Mutations in an antibody Fv designed against a DUF1244 domain-containing protein

Target, a DUF1244 domain-containing protein from Erythrobacteraceae (residues unprefixed): MTTNAPDALDQLDDAVAAEAFRRLVRHLRHRHDAQNIELMGLAGFCRNCLADWIRDAGFEGDKLAARELIHGMPMDEWKSTRQAPATEEQLARMEASIAKNRVE

Starting Fv (heavy chain H: and light chain L:, each numbered sequentially): VH: QVQLQQSGPRLVRPSQTLSLTCAISGDSLSYSLSGVSWIRQSPSRGLEWLGRTYYSKRWKNDYAVSVKSRITVNPDTSRNQFTLQLNSVTPEDTALYYCARSNIVDGDFYLDYWGQGTLVTVSS VL: QSALTQPASVSGSPGQSITISCTGTSSDVEGLIYVSWYQQHPDKAPKVLLYDASKRASGVSSRFSGSKSGNTASLTISGLQAEDQADYHCSSDTSTDITVFGGGTKLTVL

Structure prediction before any mutation:
Amino acid sequence: MTTNAPDALDQLDDAVAAEAFRRLVRHLRHRHDAQNIELMGLAGFCRNCLADWIRDAGFEGDKLAARELIHGMPMDEWKSTRQAPATEEQLARMEASIAKNRVE
Amino acid sequence: QVQLQQSGPRLVRPSQTLSLTCAISGDSLSYSLSGVSWIRQSPSRGLEWLGRTYYSKRWKNDYAVSVKSRITVNPDTSRNQFTLQLNSVTPEDTALYYCARSNIVDGDFYLDYWGQGTLVTVSS
Amino acid sequence: QSALTQPASVSGSPGQSITISCTGTSSDVEGLIYVSWYQQHPDKAPKVLLYDASKRASGVSSRFSGSKSGNTASLTISGLQAEDQADYHCSSDTSTDITVFGGGTKLTVL
């Protein structure tokens, strides 16, 4: 649903928003101790979601290319060197958190 | 407890539209970003994923290349149902049709609950 | 032609372990993006066992385990039981946002 009322965020200069986004992505790469499963549980999105969002916004690459762009390395490498197995608690928290993503 | 109940005709004539409905019940569905996939099964081709609909900022669809020109999968949120429409069917569309919940994990999908299946025969 | 190759059949005796492979055969499933495994008994709908190659779905016995290396995923069933006799299907997402299934593997418990 799109509102007709202006949101101050919509007025943010594109170049400023882009630089902030790049900083966010690099920060998440650095903080690889924050697992995608933990981000999902906390906020209902993760690095893979950011990859989906740039594709929605017009990124020309496929799913793997977008994930590589966001993670800063191929996904097989990320999973083998950075990603820990999810616990049952983490999966339950993610499921509960994702349910909160729906906009009424 | 999530349950998927399918309904729809079991016999369809060639060139007609196959329409199937998947009704979803259970309170766990309302707490996840999920959607519904349709899958069919035949002895000659095994399991064949046809398409899905799911919500991510808006309702989105993904369709298998083999049926993309003929298929529509739509939500009916007022009835907590999902529908499959497959146009211009031929006898090669004869199969056991399943709906399944497409659970979203970390941006990817798996099929965690399946309907009971509906055997659809396409013949004149 | 299935984009994922599985052996047509495997067999084992009660108490043994068996492994079923699933190998990507096209560029859009190379690396197996998101592998799921499903068990299907005769005349029943499939039931999910594993997702993301190795994560067990709720209520699935720890006798079922999975792994992925390169372009091949594996389902291992330890301590085989008679009720494990079924068809087993792998699936993967593709780089083009669709899902594909393997041809299936019939497990016989002798």

Every structure and every statement about binding came from computed predictions, not from measurement.

Step 1. H:L33V in CDR-H1 was combined with H:N103K in CDR-H3. The leucine had rested against I98, while the asparagine had no stable partner. With these mutations, the binder was predicted to bind far more avidly. H:V33 made a backbone hydrogen bond to R102, and H:K103 lay against E95 in a salt bridge. The light chain gained contacts with K63, R67 and D76, while H:D108 lost its salt bridges to K63 and R67. The new charge pair probably helped, although neither mutation was tested alone. Both were carried forward in the parent sequence.

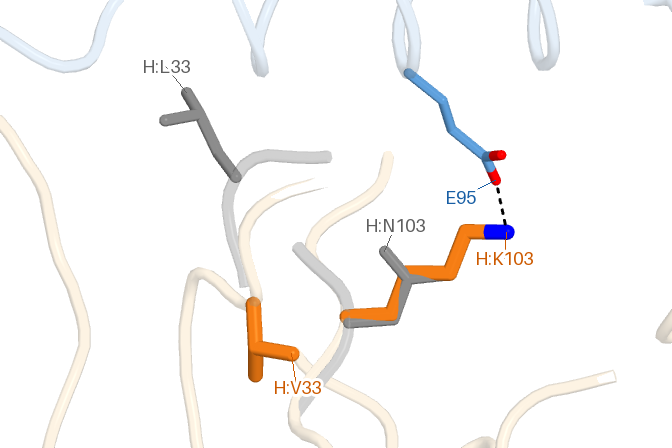
H:L33V and H:N103K with E95, the old binder laid onto the new pose (old side chains gray, new ones orange, target residues blue). These views use one predicted model apiece and draw its polar contacts as dashes; the description keeps to bonds found in a majority of the models.

Step 2. H:V105M and H:D106H altered CDR-H3, where the valine had packed against L91 and the aspartate had hydrogen-bonded to Q83 and, through a backbone bond, to N48. The variant lost much of its predicted affinity and was dropped. It could not be placed reliably on the target, so crowding by the larger side chains remained only a possible cause.

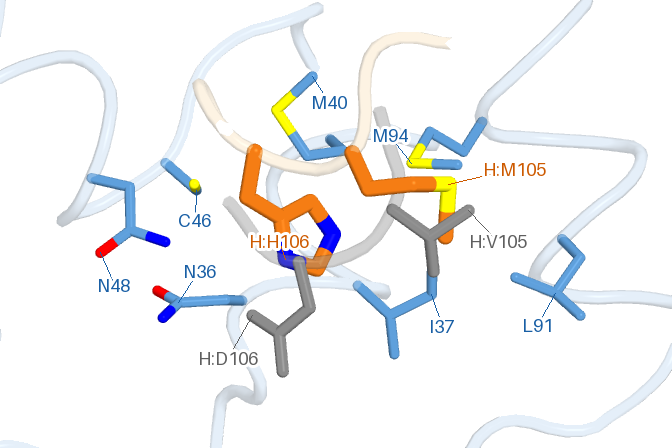
H:V105M and H:D106H with N36, I37, N48, L91 and M94.

Step 3. H:S32M replaced a CDR-H1 serine that had grazed A99 and R102, and L:D97I replaced the CDR-L3 salt-bridge partner of R55. In their presence, modelled binding appeared greatly diminished, and neither was kept. No dependable complex emerged. Isoleucine cannot pair with the charge of R55, a plausible cost that could not be separated from the effect of the methionine.

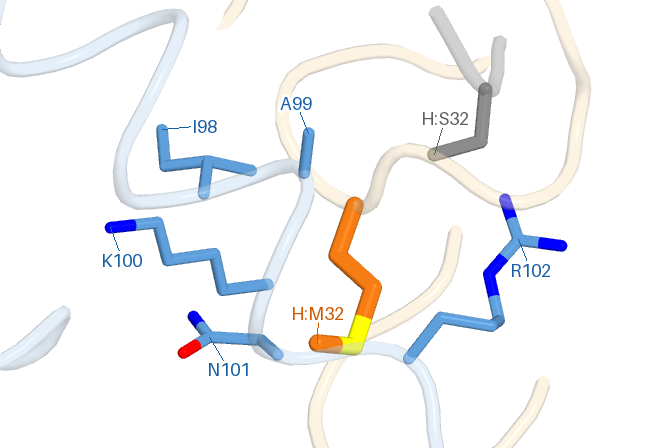
H:S32M with I98, A99 and R102, the variant laid onto the earlier design's pose.

Step 4. L:I33L in CDR-L1 accompanied L:D93E in CDR-L3. The isoleucine had touched L64 and D76 and made a backbone hydrogen bond to K79; the aspartate had formed a salt bridge with K63. The variant was predicted to associate far less readily than the parent sequence, which was retained. In a shifted pose, L:L33 held only L64, and L:E93 scarcely reached K63. Both mutations conserved chemistry, suggesting that shape or length mattered here.

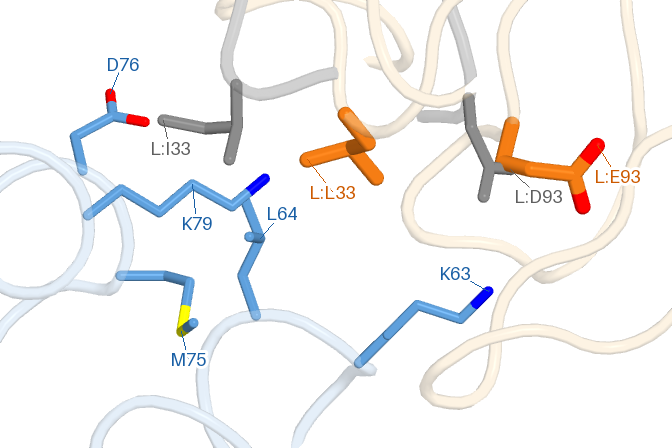
L:I33L and L:D93E with K63, L64, D76 and K79.

Step 5. H:K103D reversed the charge of the lysine paired with E95. The result was a far looser predicted binder than the parent sequence, so the lysine stayed. The aspartate made no contact with E95 and only brushed M94. This implied a preference for a long, positive side chain opposite the glutamate.

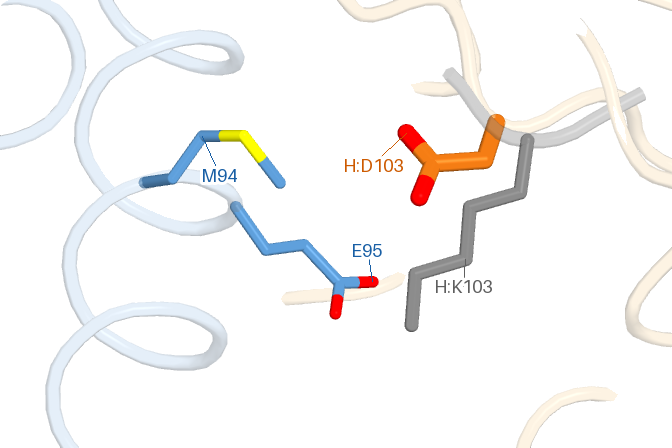
H:K103D with M94 and E95.

Step 6. H:D106L replaced the aspartate bonded to N48 and Q83, and L:Y51F changed a framework tyrosine in marginal contact with L91. Together they essentially left predicted binding as it was, and were not adopted. H:L106 nestled against N36, I37, M40 and M94, with backbone hydrogen bonds to N48 and R67. This largely nonpolar patch seemed to accept leucine, but losses elsewhere, including packing against E95 and D76, may have offset any benefit.

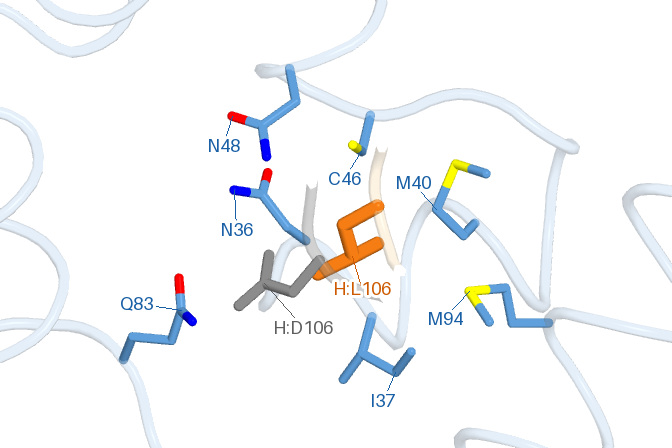
H:D106L with N36, I37, M40, N48, Q83 and M94.

Step 7. L:D93E alone lengthened the acidic partner of K63 by a methylene group. With this mutation, the binder was expected to bind far less avidly, and the aspartate was retained. The salt bridge survived, but the pose moved, separating L:Y34 from R67 and L:I33 from D76. Accommodating the longer side chain probably displaced its neighbours, which could also account for step 4.

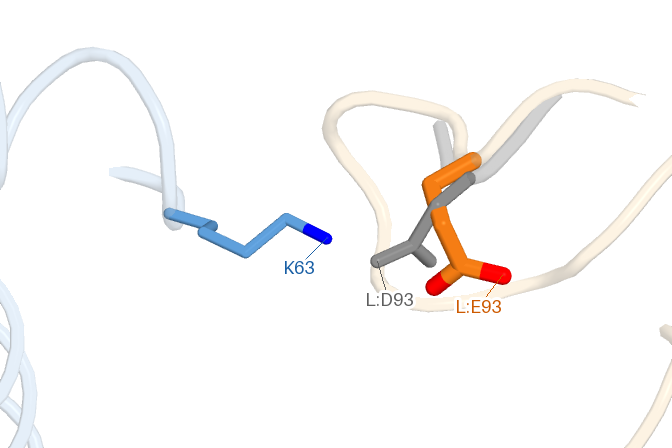
L:D93E with K63.

Step 8. H:K103T and the CDR-L2 mutation L:D52Y replaced the salt-bridge partners of E95 and K79, respectively. The variant suffered a large loss of computed affinity and was discarded. The Fv docked differently, with L:Y52 against I37, L91 and M94 and the threonine lacking a lasting contact. The new nonpolar packing apparently could not make up for the charge pairs.

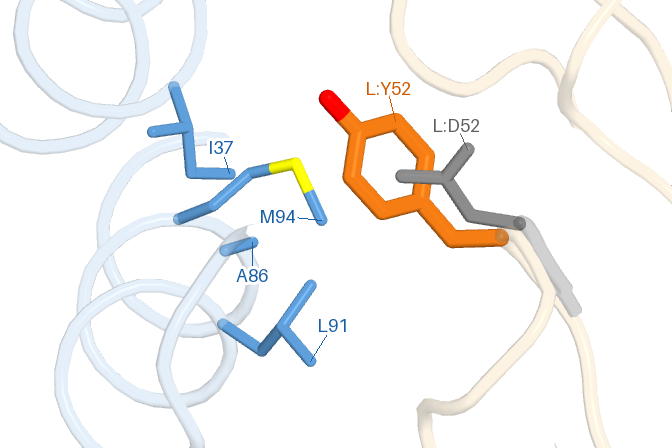
L:D52Y with I37, A86, L91 and M94, the old binder laid onto the new pose.

Step 9. H:D106Y changed the residue bonded to N48 and Q83, while L:Y34H replaced a CDR-L1 tyrosine that had leaned on L64 and hydrogen-bonded to R67. In their presence, predicted binding appeared much weaker, and the parent sequence stood. H:Y106 packed against N36 and I37, with backbone bonds to N48 and R67, but L:H34 had no stable partner and L:D52 parted from K79. Histidine may have been too short to reach R67, though the bulk of H:Y106 could also have contributed.

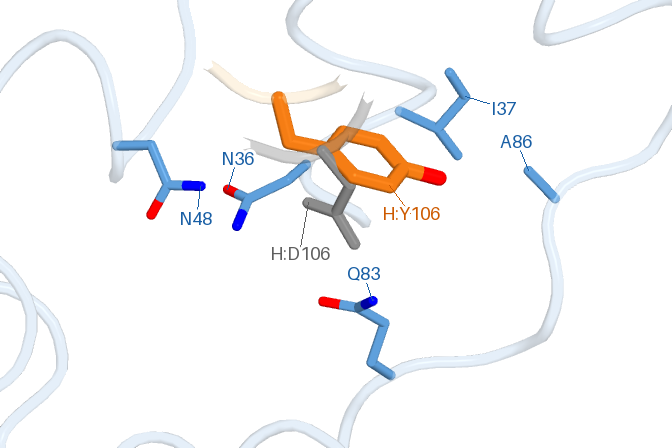
H:D106Y with N36, I37, N48, Q83 and A86.

Step 10. L:Y34G replaced the same partner of L64 and R67. It came with L:S95D, at a CDR-L3 serine that had touched L64 and shared a backbone-to-backbone hydrogen bond with K63. The variant was modelled as associating far less readily and was set aside. Its placement was too uncertain to assign contacts. Loss of the ring and a new negative charge near D62 were both possible causes.

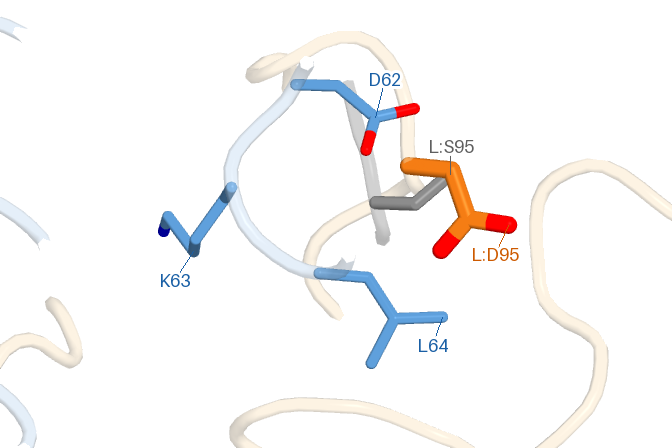
L:S95D with D62, K63 and L64.

Step 11. H:K60R exchanged the CDR-H2 lysine paired with D56, and L:S95G removed the serine side chain beside L64. The resulting binder was predicted to be far looser than the parent sequence and was not kept. Arginine preserved the salt bridge and glycine the backbone bond to K63, but the serine's packing on L64 vanished, as did CDR-L1 contacts with R67 and D76. Glycine may have loosened the loop, although an effect of the arginine was not excluded.

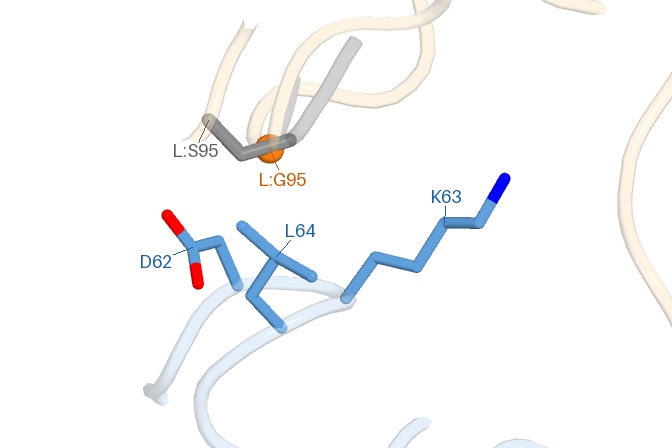
L:S95G with D62, K63 and L64.

Step 12. H:Y55G replaced a CDR-H2 tyrosine lying against R102, and H:G107P a CDR-H3 glycine with a backbone hydrogen bond to R67. Their net effect was to reduce predicted binding sharply, and both were rejected. The model settled on no reliable arrangement. Removal of the aromatic surface, or the backbone restriction imposed by proline, could have been responsible.

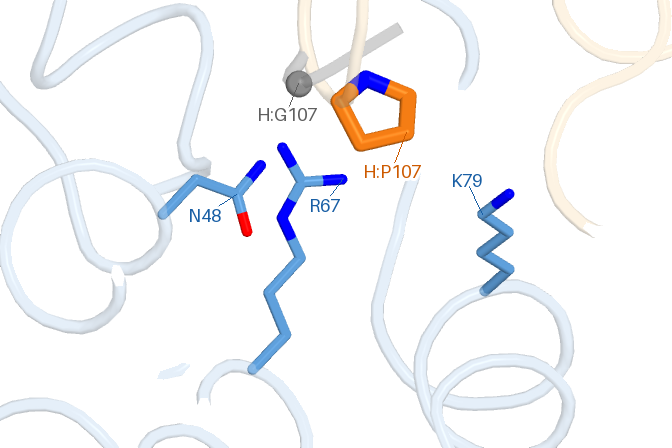
H:G107P with N48, R67 and K79.

Step 13. L:Y34F removed only the hydroxyl from the tyrosine contacting L64 and R67. With this mutation, the binder was predicted to bind less avidly, so the tyrosine remained. The pose shifted, and the phenylalanine held neither residue. The hydroxyl's bond to R67 probably anchored the ring, consistent with the histidine and glycine variants.

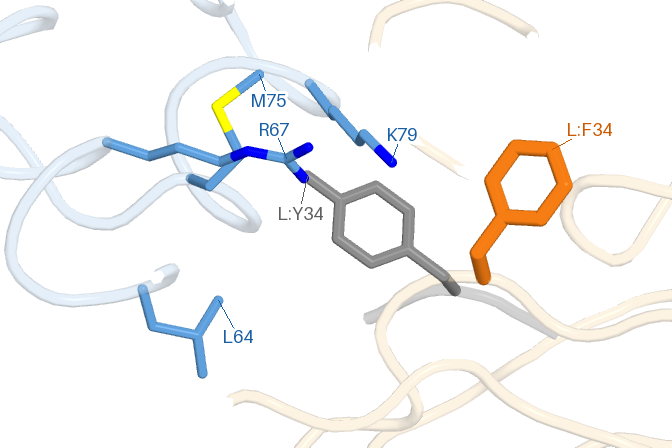
L:Y34F with L64, R67, M75 and K79.

Step 14. H:Y55N and H:V105L altered the residues packed against R102 and L91, respectively. The variant's predicted affinity fell steeply, leaving the parent sequence in place. In a displaced pose, the asparagine found no steady partner, the leucine met M94 instead of L91, and backbone bonds to R67 and K79 were lost. As in steps 2 and 12, a need for the compact valine or the aromatic ring was plausible, but neither was isolated.

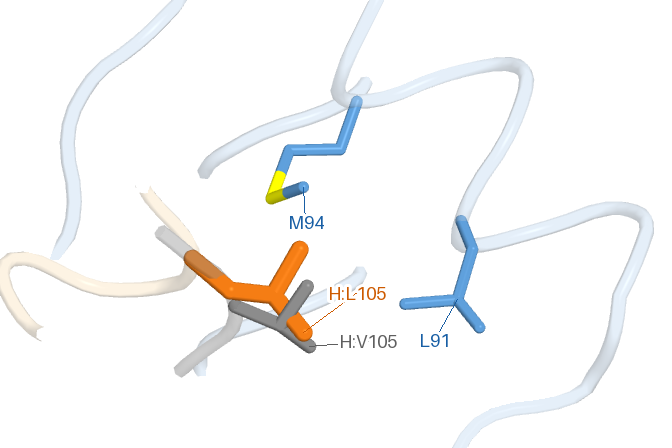
H:V105L with L91 and M94.

Step 15. L:S95Q put a longer polar side chain in place of the serine contacting K63 and L64. In its presence, computed binding appeared greatly diminished, and the serine was kept. Glutamine maintained the backbone bond to K63 but lay against D62 instead of L64. Taken with the aspartate and glycine variants, this suggested that serine was well sized for the space beside L64.

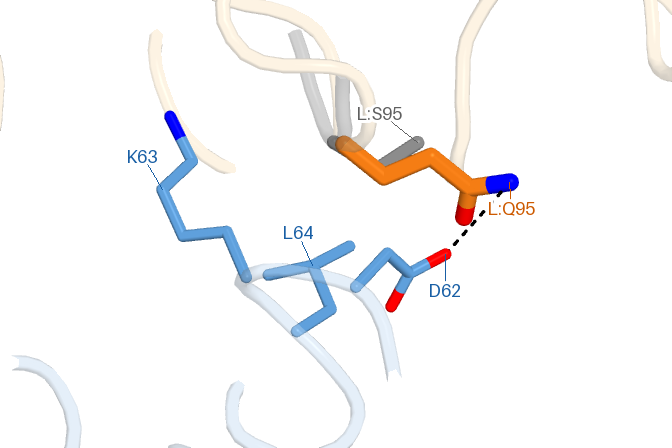
L:S95Q with D62, K63 and L64.

Step 16. H:K57F replaced a CDR-H2 lysine that had made no persistent contact with the target. The variant was predicted to associate more readily than the parent sequence, and the mutation was carried forward. The phenylalanine packed against F45, C49 and W53, while H:D106 lost its backbone bond to N48. Covering this aromatic, nonpolar patch probably outweighed that loss.

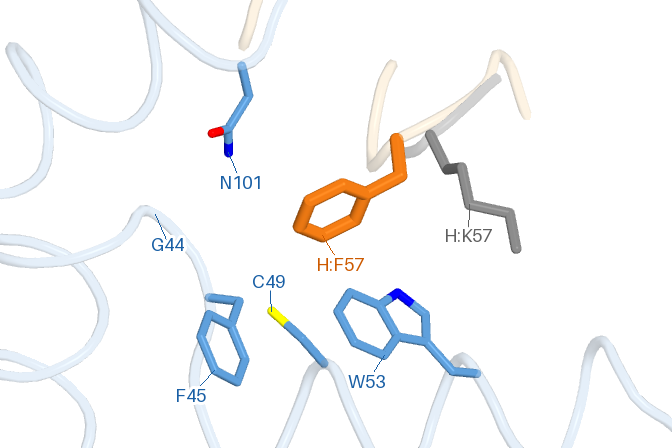
H:K57F with F45, C49 and W53.

The best design overall carried H:L33V, H:K57F and H:N103K. Its interface was modelled with confidence, and its predicted binding was far better than that of the starting Fv.

Final sequence: VH: QVQLQQSGPRLVRPSQTLSLTCAISGDSLSYSVSGVSWIRQSPSRGLEWLGRTYYSFRWKNDYAVSVKSRITVNPDTSRNQFTLQLNSVTPEDTALYYCARSKIVDGDFYLDYWGQGTLVTVSS VL: QSALTQPASVSGSPGQSITISCTGTSSDVEGLIYVSWYQQHPDKAPKVLLYDASKRASGVSSRFSGSKSGNTASLTISGLQAEDQADYHCSSDTSTDITVFGGGTKLTVL

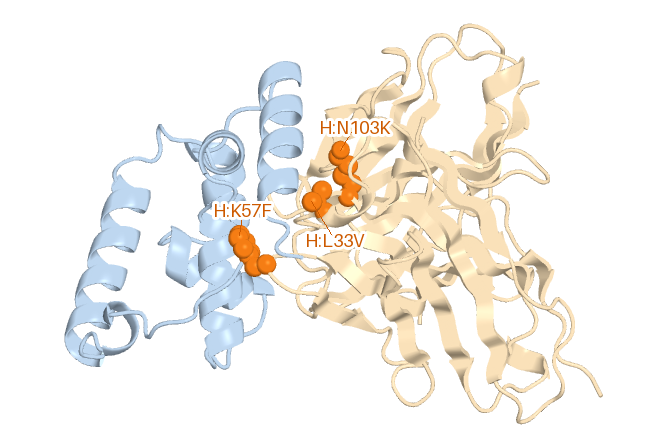
The whole final complex, with the target pale blue, the binder pale orange and the side chains of H:L33V, H:K57F and H:N103K as orange spheres.

Overall, the predictions favored a binder that matched the target's charges: a long, basic side chain at H:K103 for E95, basic H:R58 and H:K60 for D56, and acidic L:D52, L:D93 and L:D97 for K79, K63 and R55, respectively. They also favored an aromatic ring at H:F57 for the patch formed by F45, C49 and W53. Further packing came from H:V33 on I98, H:V105 on L91 and H:Y55 on R102, although these positions were never varied alone. Around K63, L64 and R67, the preferences were narrow: a short acid at L:D93, a small serine at L:S95 and a hydroxyl-bearing ring at L:Y34, supported by L:I33 and by backbone bonds involving L:T94 and H:G107.

The predictions disfavored reversing the charge opposite E95, lengthening L:D93 or L:S95, and removing the L:Y34 hydroxyl. Paired mutations that removed salt-bridge partners or introduced glycine or proline into contact loops also fared poorly. Added contacts were not sufficient in themselves: the variant carrying H:D106L packed more widely without a predicted gain, and salt bridges from H:D108 reappeared in many variants with weaker predicted binding.